# Side-chain changes in a nanobody designed against a helix-turn-helix regulator

The target is a helix-turn-helix transcriptional regulator from Alphaproteobacteria, or possibly one domain of it, and the binder is a nanobody (VHH).

Target: MVNQDDDLLRRNKKMPHPTDVHVGHRLREVRIMRGLTQTQLGERLGISFQQVQKYEKGTNRIGSSRLWDMCGILDVPVSFFFEGLGDEKADDEKISRRALQLAKELDRIADDDVKTNFLQLLKVYNTN

Starting nanobody: EVQLVESGGRLVRTGGSLRLSCAASGFTDSDYYMGWFRQAPGKEREVVAAISGRSSLTWHADSVKGRFTISRDNAKNTVYLQMNSLKPEDTAVYYCAAISAGEADGGGYKYWGQGTQVTVSS

Predicted structure:
């Protein structure tokens, strides 16, 4: 007999993966915040607005190289697209969201000597 | 009916500060995006800053980063744009815009205010 859970999973092959839906919603969010239409974002990415629409709905998976291009164009870190995913398990991660945000701010420092000095200072305050 | 009302635009000197307000009403969904756009004479309207209601994420255009700060008071359904270190090139009509998360699939911002004039003199 066909397992009902297996049948639902097979039908869910045609449904977007929950992670791809989440990433797509984050893409839509940042696109809107930049004041871009789907057509305008597509122009910047070198793809059609229909492909942008599929990405935003999660029905077309965003490859890693495309995601990297999106980060550059939209000026967000890769982690932006995954924030909020599995919130309960994210709270169990080694690194809190606040620590990730601090790391992002430190990474944005353009002067490598300044960045290095901050890292050394943090090591000193972390008890030796 | 969704309505957006901007206020606070006025004449200021270079280096001055100004705070714009945008009062929103008529949203049935508390998860909506808001942004500030500006249009200088003879130029295209450009986005200046935006804020998400759900994630509290903010964004600022490079031309205003470090000088302008968008913020939101959800209890008053009001979004602010704090404008510091103003320059003559910031002179424009500033528009508040919004769209609910449920309406965002089709494109850009749907609801627009009437605009408020900001003039930065030498």
């Amino acid at each position: 007999m066909v397992n009902q859970d297996d049948d639902l999973l097979r039908r869910n092959k045609k449904m977007p993966h929950p992670t791809d839906v989440h990433v797509g919603h984050r893409l839509r969010e940042v696109r809107i915040m930049r004041g871009l239409t789907q057509t305008q974002l597509g122009e910047r990415l070198g793809i059609s607005f229909q492909q942008v629409q599929k990405y935003e709905k999660g029905t077309n998976r965003i490859g890693s190289s495309r995601l990297w291009d999106m980060c550059g164009i939209l000026d967000v870190p890769v982690s932006f697209f995954f924030e909020g995913l599995g919130d309960e398990k994210a709270d169990d991660e080694k690194i809190s969201r606040r620590a990730l945000q601090l790391a992002k701010e430190l990474d944005r420092i353009a002067d490598d000597d300044v960045k290095t000095n901050f890292l050394q200072l943090l090591k000193v305050y972390n008890t030796n | 009916e969704v309505q957006l009302v901007e206020s606070g635009g006025r004449l200021v000197r270079t280096g001055g500060s100004l705070r714009l307000s945008c009062a929103a009403s008529g949203f049935t969904d508390s998860d909506y995006y808001m942004g500030w756009f500006r249009q200088a004479p003879g130029k295209e309207r450009e986005v200046v800053a935006a804020i998400s209601g759900r994630s509290s994420l903010t964004w600022h255009a490079d031309s205003v980063k470090g000088r302008f700060t968008i913020s939101r008071d959800n209890a008053k359904n009001t979004v602010y744009l704090q404008m510091n270190s103003l320059k003559p090139e910031d002179t424009a009509v500033y528009y508040c815009a919004a769209i609910s998360a449920g309406e965002a699939d089709g494109g850009g911002y749907k609801y627009w205010g009437q605009g408020t004039q900001v003039t930065v003199s030498s």

The site centres on a target helix where charged Arg26, Arg28, Glu29, Arg31 and Arg34 surround hydrophobic Ile32 and Met33. It extends through the Gly35–Thr37 loop to Gln38 and includes Glu56, Leu74 and Asp75.

All structures and binding outcomes here are computed, and none is measured. Numbering is sequential along each chain and follows no antibody scheme. Each variant is compared with the current lead, initially the starting nanobody.

## Variant 1: S55N

Ser55, in the binding loop CDR2, trades its hydroxyl for an amide. The starting nanobody cannot be placed reliably on the target, so its contacts are unknown. The takeaway for S55N is that predicted binding holds steady. Placement stays uncertain, and the two small polar residues may simply be interchangeable here.

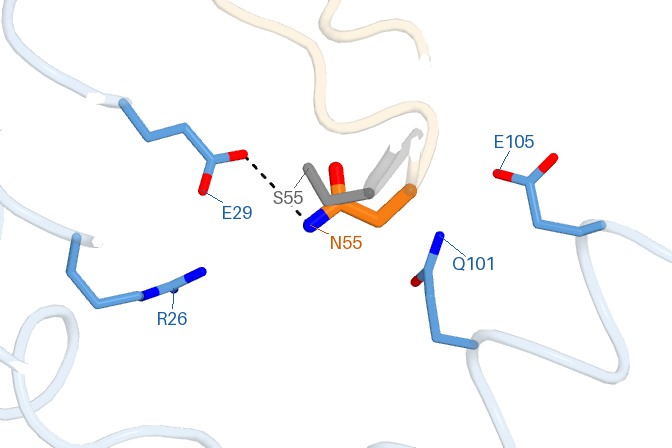
S55N near target Arg26, Glu29, Gln101 and Glu105, with the old binder overlaid on the new pose (old side chain gray, new orange, target residues blue). Each close-up shows one of several predicted models, with close polar atoms joined by dashes; a bond that most other predictions lack is treated as absent in the text.

## Variant 2: W59E

Trp59 in CDR2, whose partners are likewise undefined, becomes an acidic glutamate. Taken alone, the W59E variant may well bind as tightly as the current lead, according to the prediction. Neither model is clear enough to explain why so drastic a change matters so little.

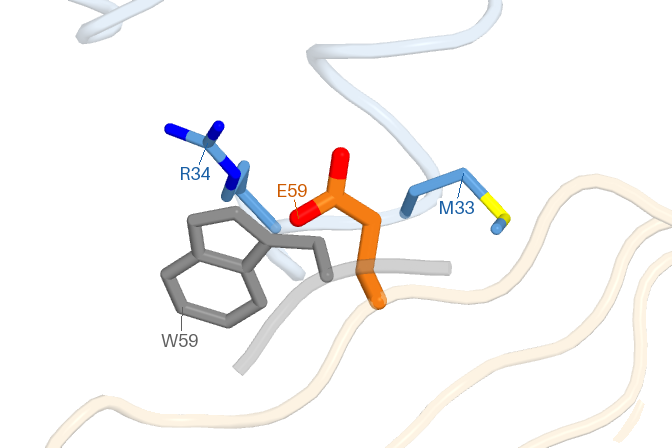
W59E beside target Met33 and Arg34.

## Variant 3: Y109T

In CDR3, aromatic Tyr109 gives way to a short, branched threonine. The modelled complex bearing Y109T is likely looser than that of the current lead. No dependable contacts emerge, but threonine's hydroxyl may be a poor substitute without tyrosine's shape and reach.

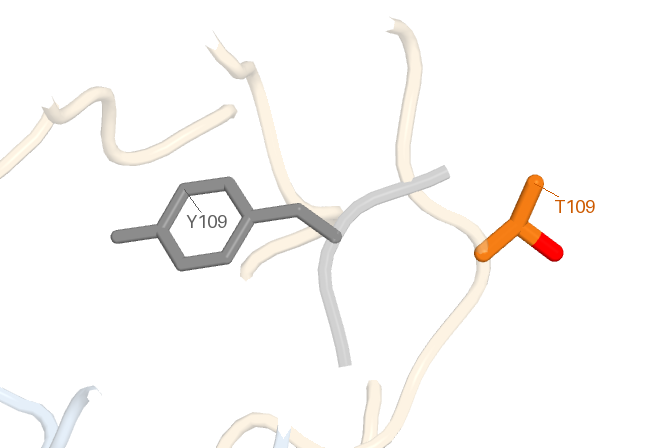
Y109T, with the old binder overlaid on the new pose and no target residue close enough to draw.

## Variant 4: D105F

Asp105 in CDR3 exchanges its carboxylate for a phenyl ring. For D105F, the upshot is that predicted binding deteriorates. The pose is unresolved, though a bulky hydrophobic group may be ill suited to this position.

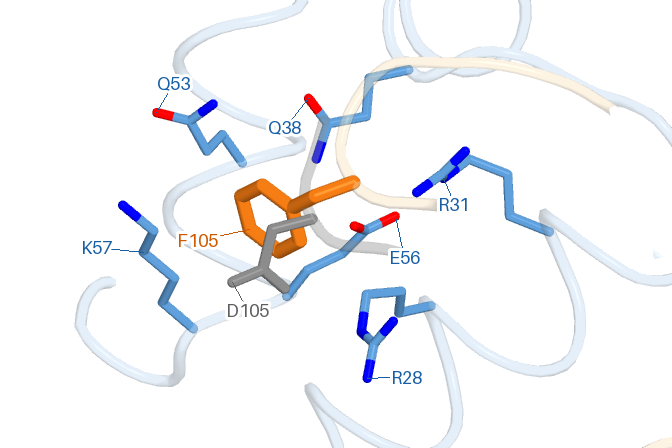
D105F among target Arg28, Arg31, Gln38, Gln53, Glu56 and Lys57.

## Variant 5: Y33N

Tyr33 in CDR1 becomes the smaller asparagine. On its own, Y33N may well give weaker modelled binding than the current lead. Its contacts cannot be assigned, but the result suggests that polarity alone does not replace the ring.

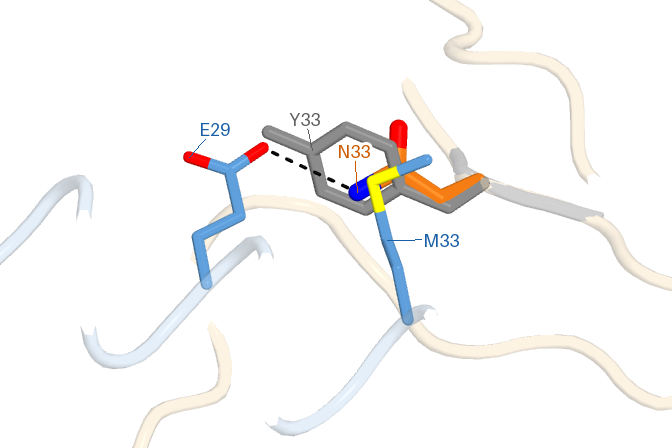
Y33N near target Glu29 and Met33, with the old binder overlaid on the new pose.

## Variant 6: Y109D

The binder's Tyr109 now becomes aspartate, adding negative charge to CDR3. The computed complex with Y109D is likely looser than the current lead's. The pose remains doubtful, and a short acid apparently cannot stand in for tyrosine, even against an arginine-rich site.

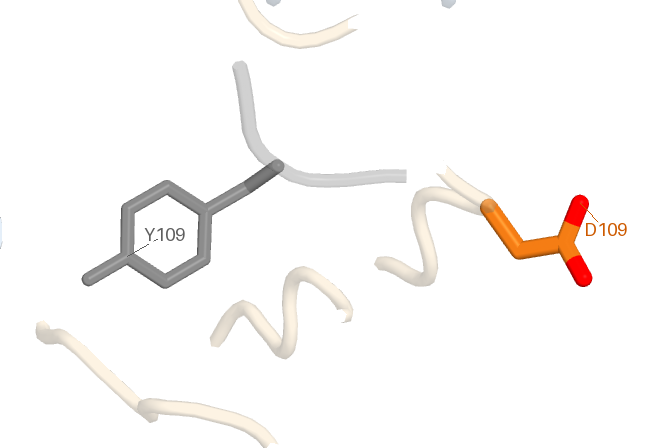
Y109D, with the old binder overlaid on the new pose and no target residue within drawing range.

## Variant 7: G107D

Gly107 in CDR3 acquires an acidic side chain. The verdict on G107D is that expected binding stays about level. No partner can be identified for Asp107, which the loop seems to accommodate without benefit.

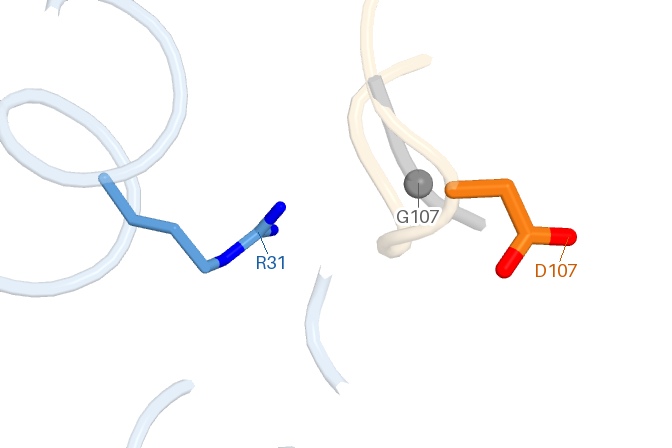
G107D beside target Arg31.

## Variant 8: D105T

The binder's Asp105, with no established partners, becomes threonine, similar in size but neutral. By itself, D105T may well match the current lead in predicted binding. In this poorly defined complex the charge seems to count for little, so phenylalanine's penalty may have come from its bulk.

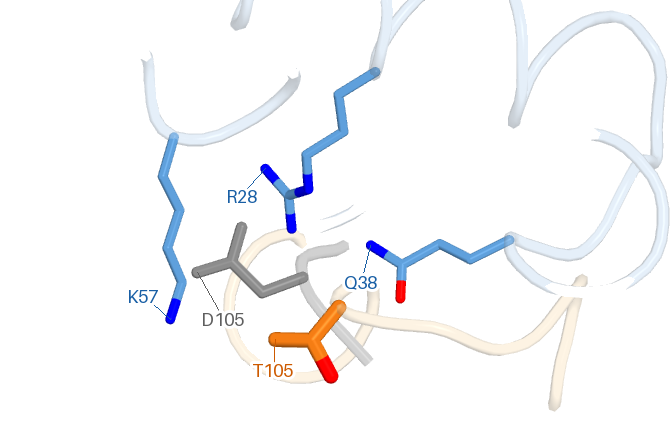
D105T near target Arg28, Gln38 and Lys57.

## Variant 9: Y109W

Tryptophan replaces the binder's Tyr109, keeping the position aromatic. The complex bearing Y109W is predicted to be looser than the current lead's. Contacts are again uncertain, but the three replacements together suggest a need for tyrosine's particular size and hydroxyl placement.

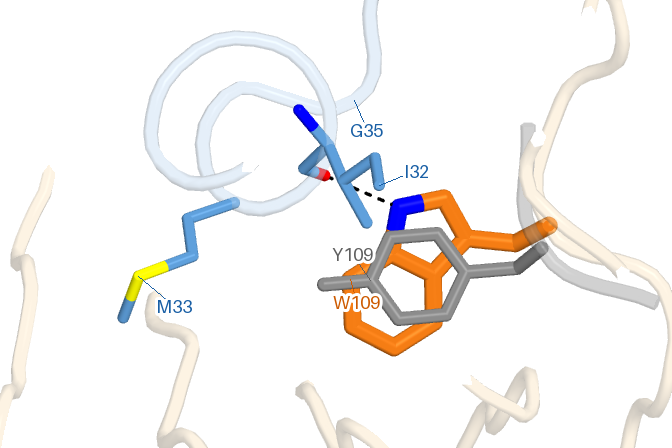
Y109W beside target Ile32, Met33 and Gly35.

## Variant 10: Y33A

The side chain of Tyr33 in CDR1 is trimmed to a methyl group. The takeaway for Y33A is that computed binding weakens. There is no trustworthy pose, but alanine and asparagine both remove the phenol ring, a plausible common cause.

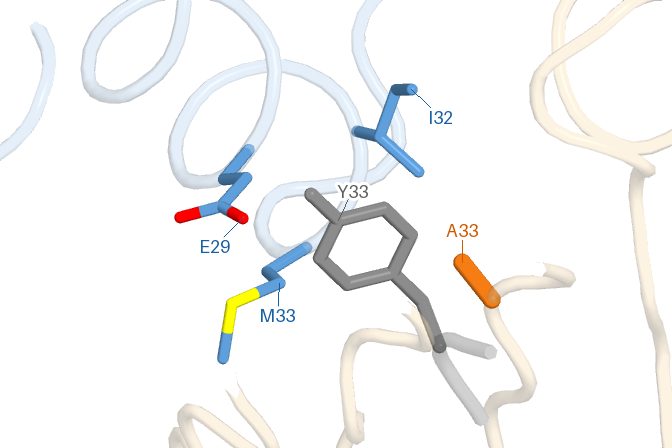
Y33A beside target Glu29, Ile32 and Met33.

## Variant 11: A104M

Ala104 in CDR3, its contacts unknown, lengthens to methionine. Taken alone, A104M may well leave predicted affinity level with the current lead's. Met104 only grazes target Arg28, so its extra hydrophobic surface probably goes unused.

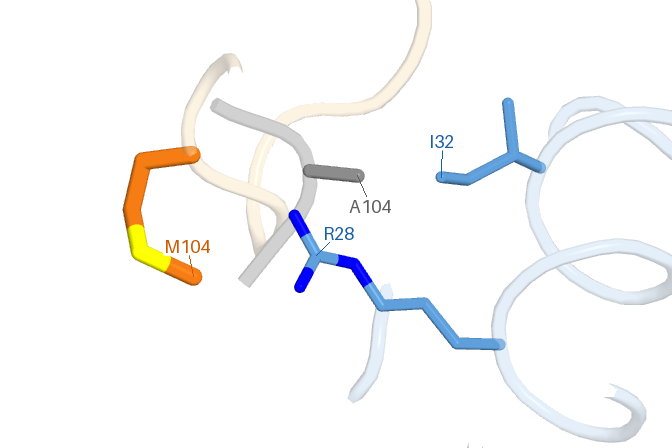
A104M near target Arg28 and Ile32.

## Variant 12: I99E

Hydrophobic Ile99, early in CDR3, becomes glutamate. The modelled I99E complex is likely less tight than the current lead's. No reliable contacts explain this, although a charge could disturb packing at the base of the loop.

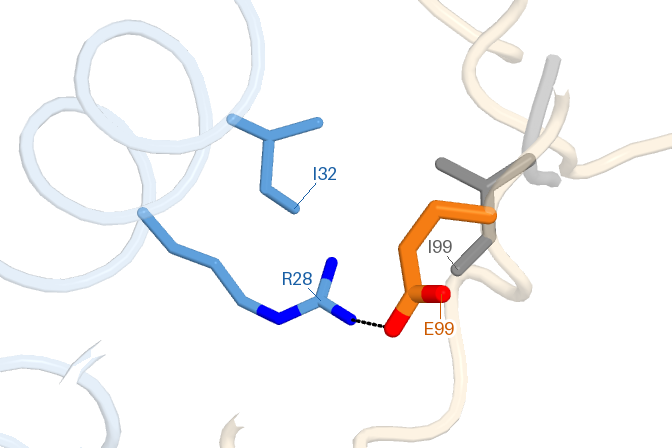
I99E near target Arg28 and Ile32.

## Variant 13: A50W

Ala50 in CDR2 swaps its methyl for a large indole-bearing side chain. With A50W, the upshot is that predicted binding declines. Crowding is a reasonable inference, though the pose is too uncertain to confirm it. The starting nanobody is still the current lead.

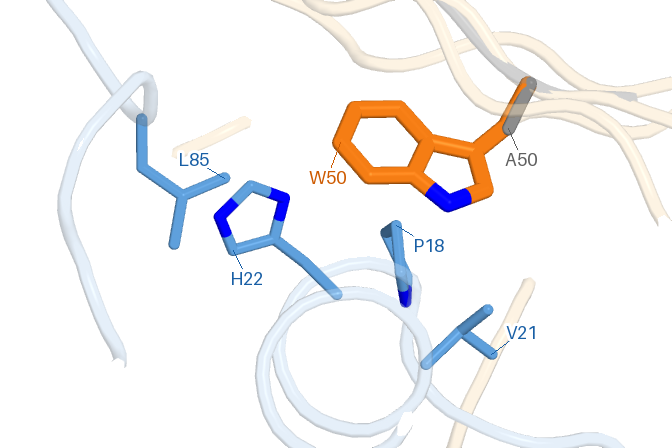
A50W near target Pro18, Val21, His22 and Leu85, with the old binder overlaid on the new pose.

## Variant 14: G102S

Gly102 in CDR3, also without assigned contacts, becomes serine. On its own, G102S may well give tighter predicted binding than the current lead, and it is carried forward. Ser102 makes no consistent contact with the target. Because serine allows fewer backbone conformations than glycine, it may act by steadying the loop.

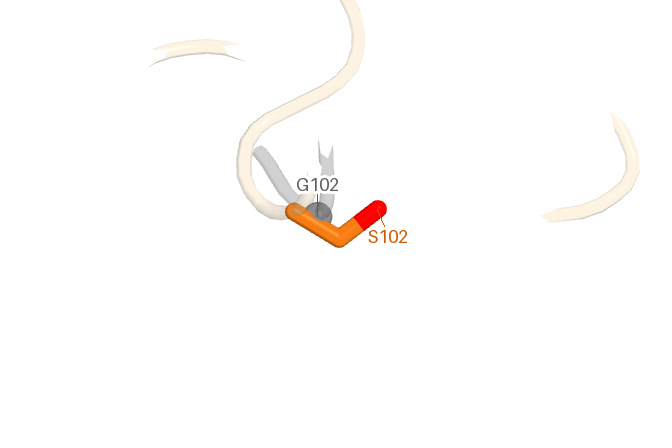
G102S, with the old binder overlaid on the new pose and no target residue near enough to show.

## Variant 15: S56G

In the current lead, Ser56 of CDR2 has no lasting contact with the target, and here it becomes glycine. The computed complex with S56G added is likely tighter, so this variant becomes the current lead. Gly56 has no regular partner either, leaving the gain unexplained by contacts. Glycine may permit a turn that positions its neighbours better.

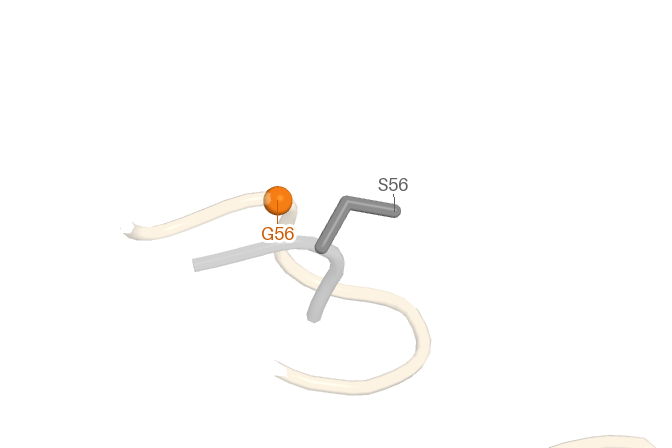
S56G, with no target residue close enough to draw.

## Variant 16: G106N

Gly106 in CDR3, which brushes target Thr37, becomes asparagine. The verdict on G106N is that predicted binding improves, and it joins G102S and S56G in the current lead. Asn106 touches Thr37 just as lightly, so the benefit may lie in loop shape.

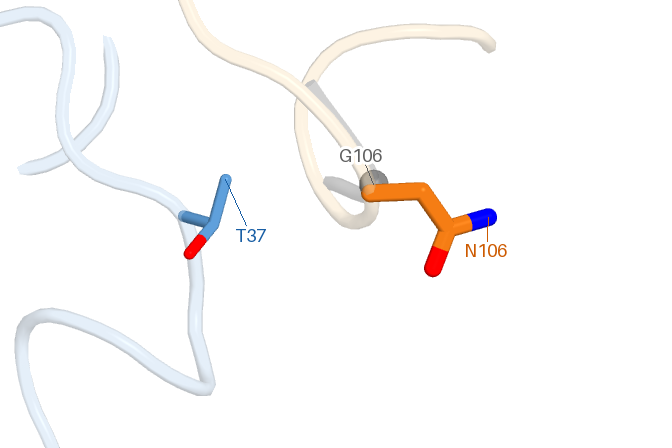
G106N beside target Thr37.

## Variant 17: D105T

Threonine again replaces the binder's Asp105. In the current lead, this aspartate forms salt bridges with target Arg28 and Arg31 and rests against target Gln38, sharing a hydrogen bond between their backbones. It also lies near the like charge of target Glu56.

Taken alone, this change is predicted to make binding far weaker than the current lead's, and it is dropped. Thr105 retains only a hydrogen bond to target Arg28. The lost salt bridges probably outweigh any relief from repulsion. The same change was neutral in the starting nanobody, perhaps because that design had no settled interface to lose.

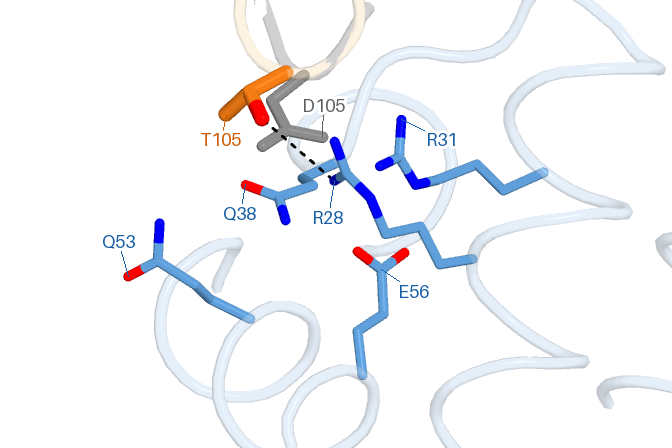
D105T among target Arg28, Arg31, Gln38, Gln53 and Glu56.

## The design with S56G, G102S and G106N

The best design of the series carries these three changes. Its predicted binding is far better than the starting nanobody's, and its interface is modelled with confidence.

Final nanobody: EVQLVESGGRLVRTGGSLRLSCAASGFTDSDYYMGWFRQAPGKEREVVAAISGRSGLTWHADSVKGRFTISRDNAKNTVYLQMNSLKPEDTAVYYCAAISASEADNGGYKYWGQGTQVTVSS

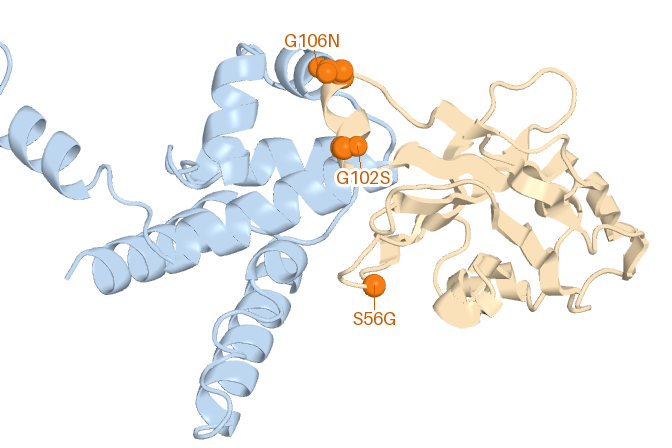
The whole final complex, with the target pale blue, the binder pale orange and the side chains that differ from the start as orange spheres.

## What this target wants from a binder

The predictions favor aromatic side chains around target Met33. Binder Tyr33 lies against target Glu29, Ile32 and Met33 and hydrogen-bonds to Glu29. Binder Tyr109 covers target Met33 and Gly35 and hydrogen-bonds to the Met33 backbone. This dual role may explain why every replacement of either tyrosine fares worse. Binder Trp59 contacts target Met33, Arg34 and Asp75 and hydrogen-bonds to the backbones of Leu74 and Asp75, although its only replacement, made in the starting nanobody, is neutral.

Small residues complete the patch. Binder Ala50 and Ser52 nestle against target Met33, while Ser55 hydrogen-bonds to target Glu29, with binder Leu57 alongside on target Arg26 and Glu29.

In CDR3, the models favor aspartate at 105, paired with target Arg28 and Arg31, which also hydrogen-bond to the backbones of binder Ala101 and Ala104, respectively. They prefer binder Gly56, Ser102 and Asn106 as well, probably for loop conformation, since these make little or no contact.

The predictions argue against replacing the binder's Tyr33 or Tyr109, putting great bulk at 50 or an acid at 99, and, above all, removing the charge at 105 once its salt bridges are in place.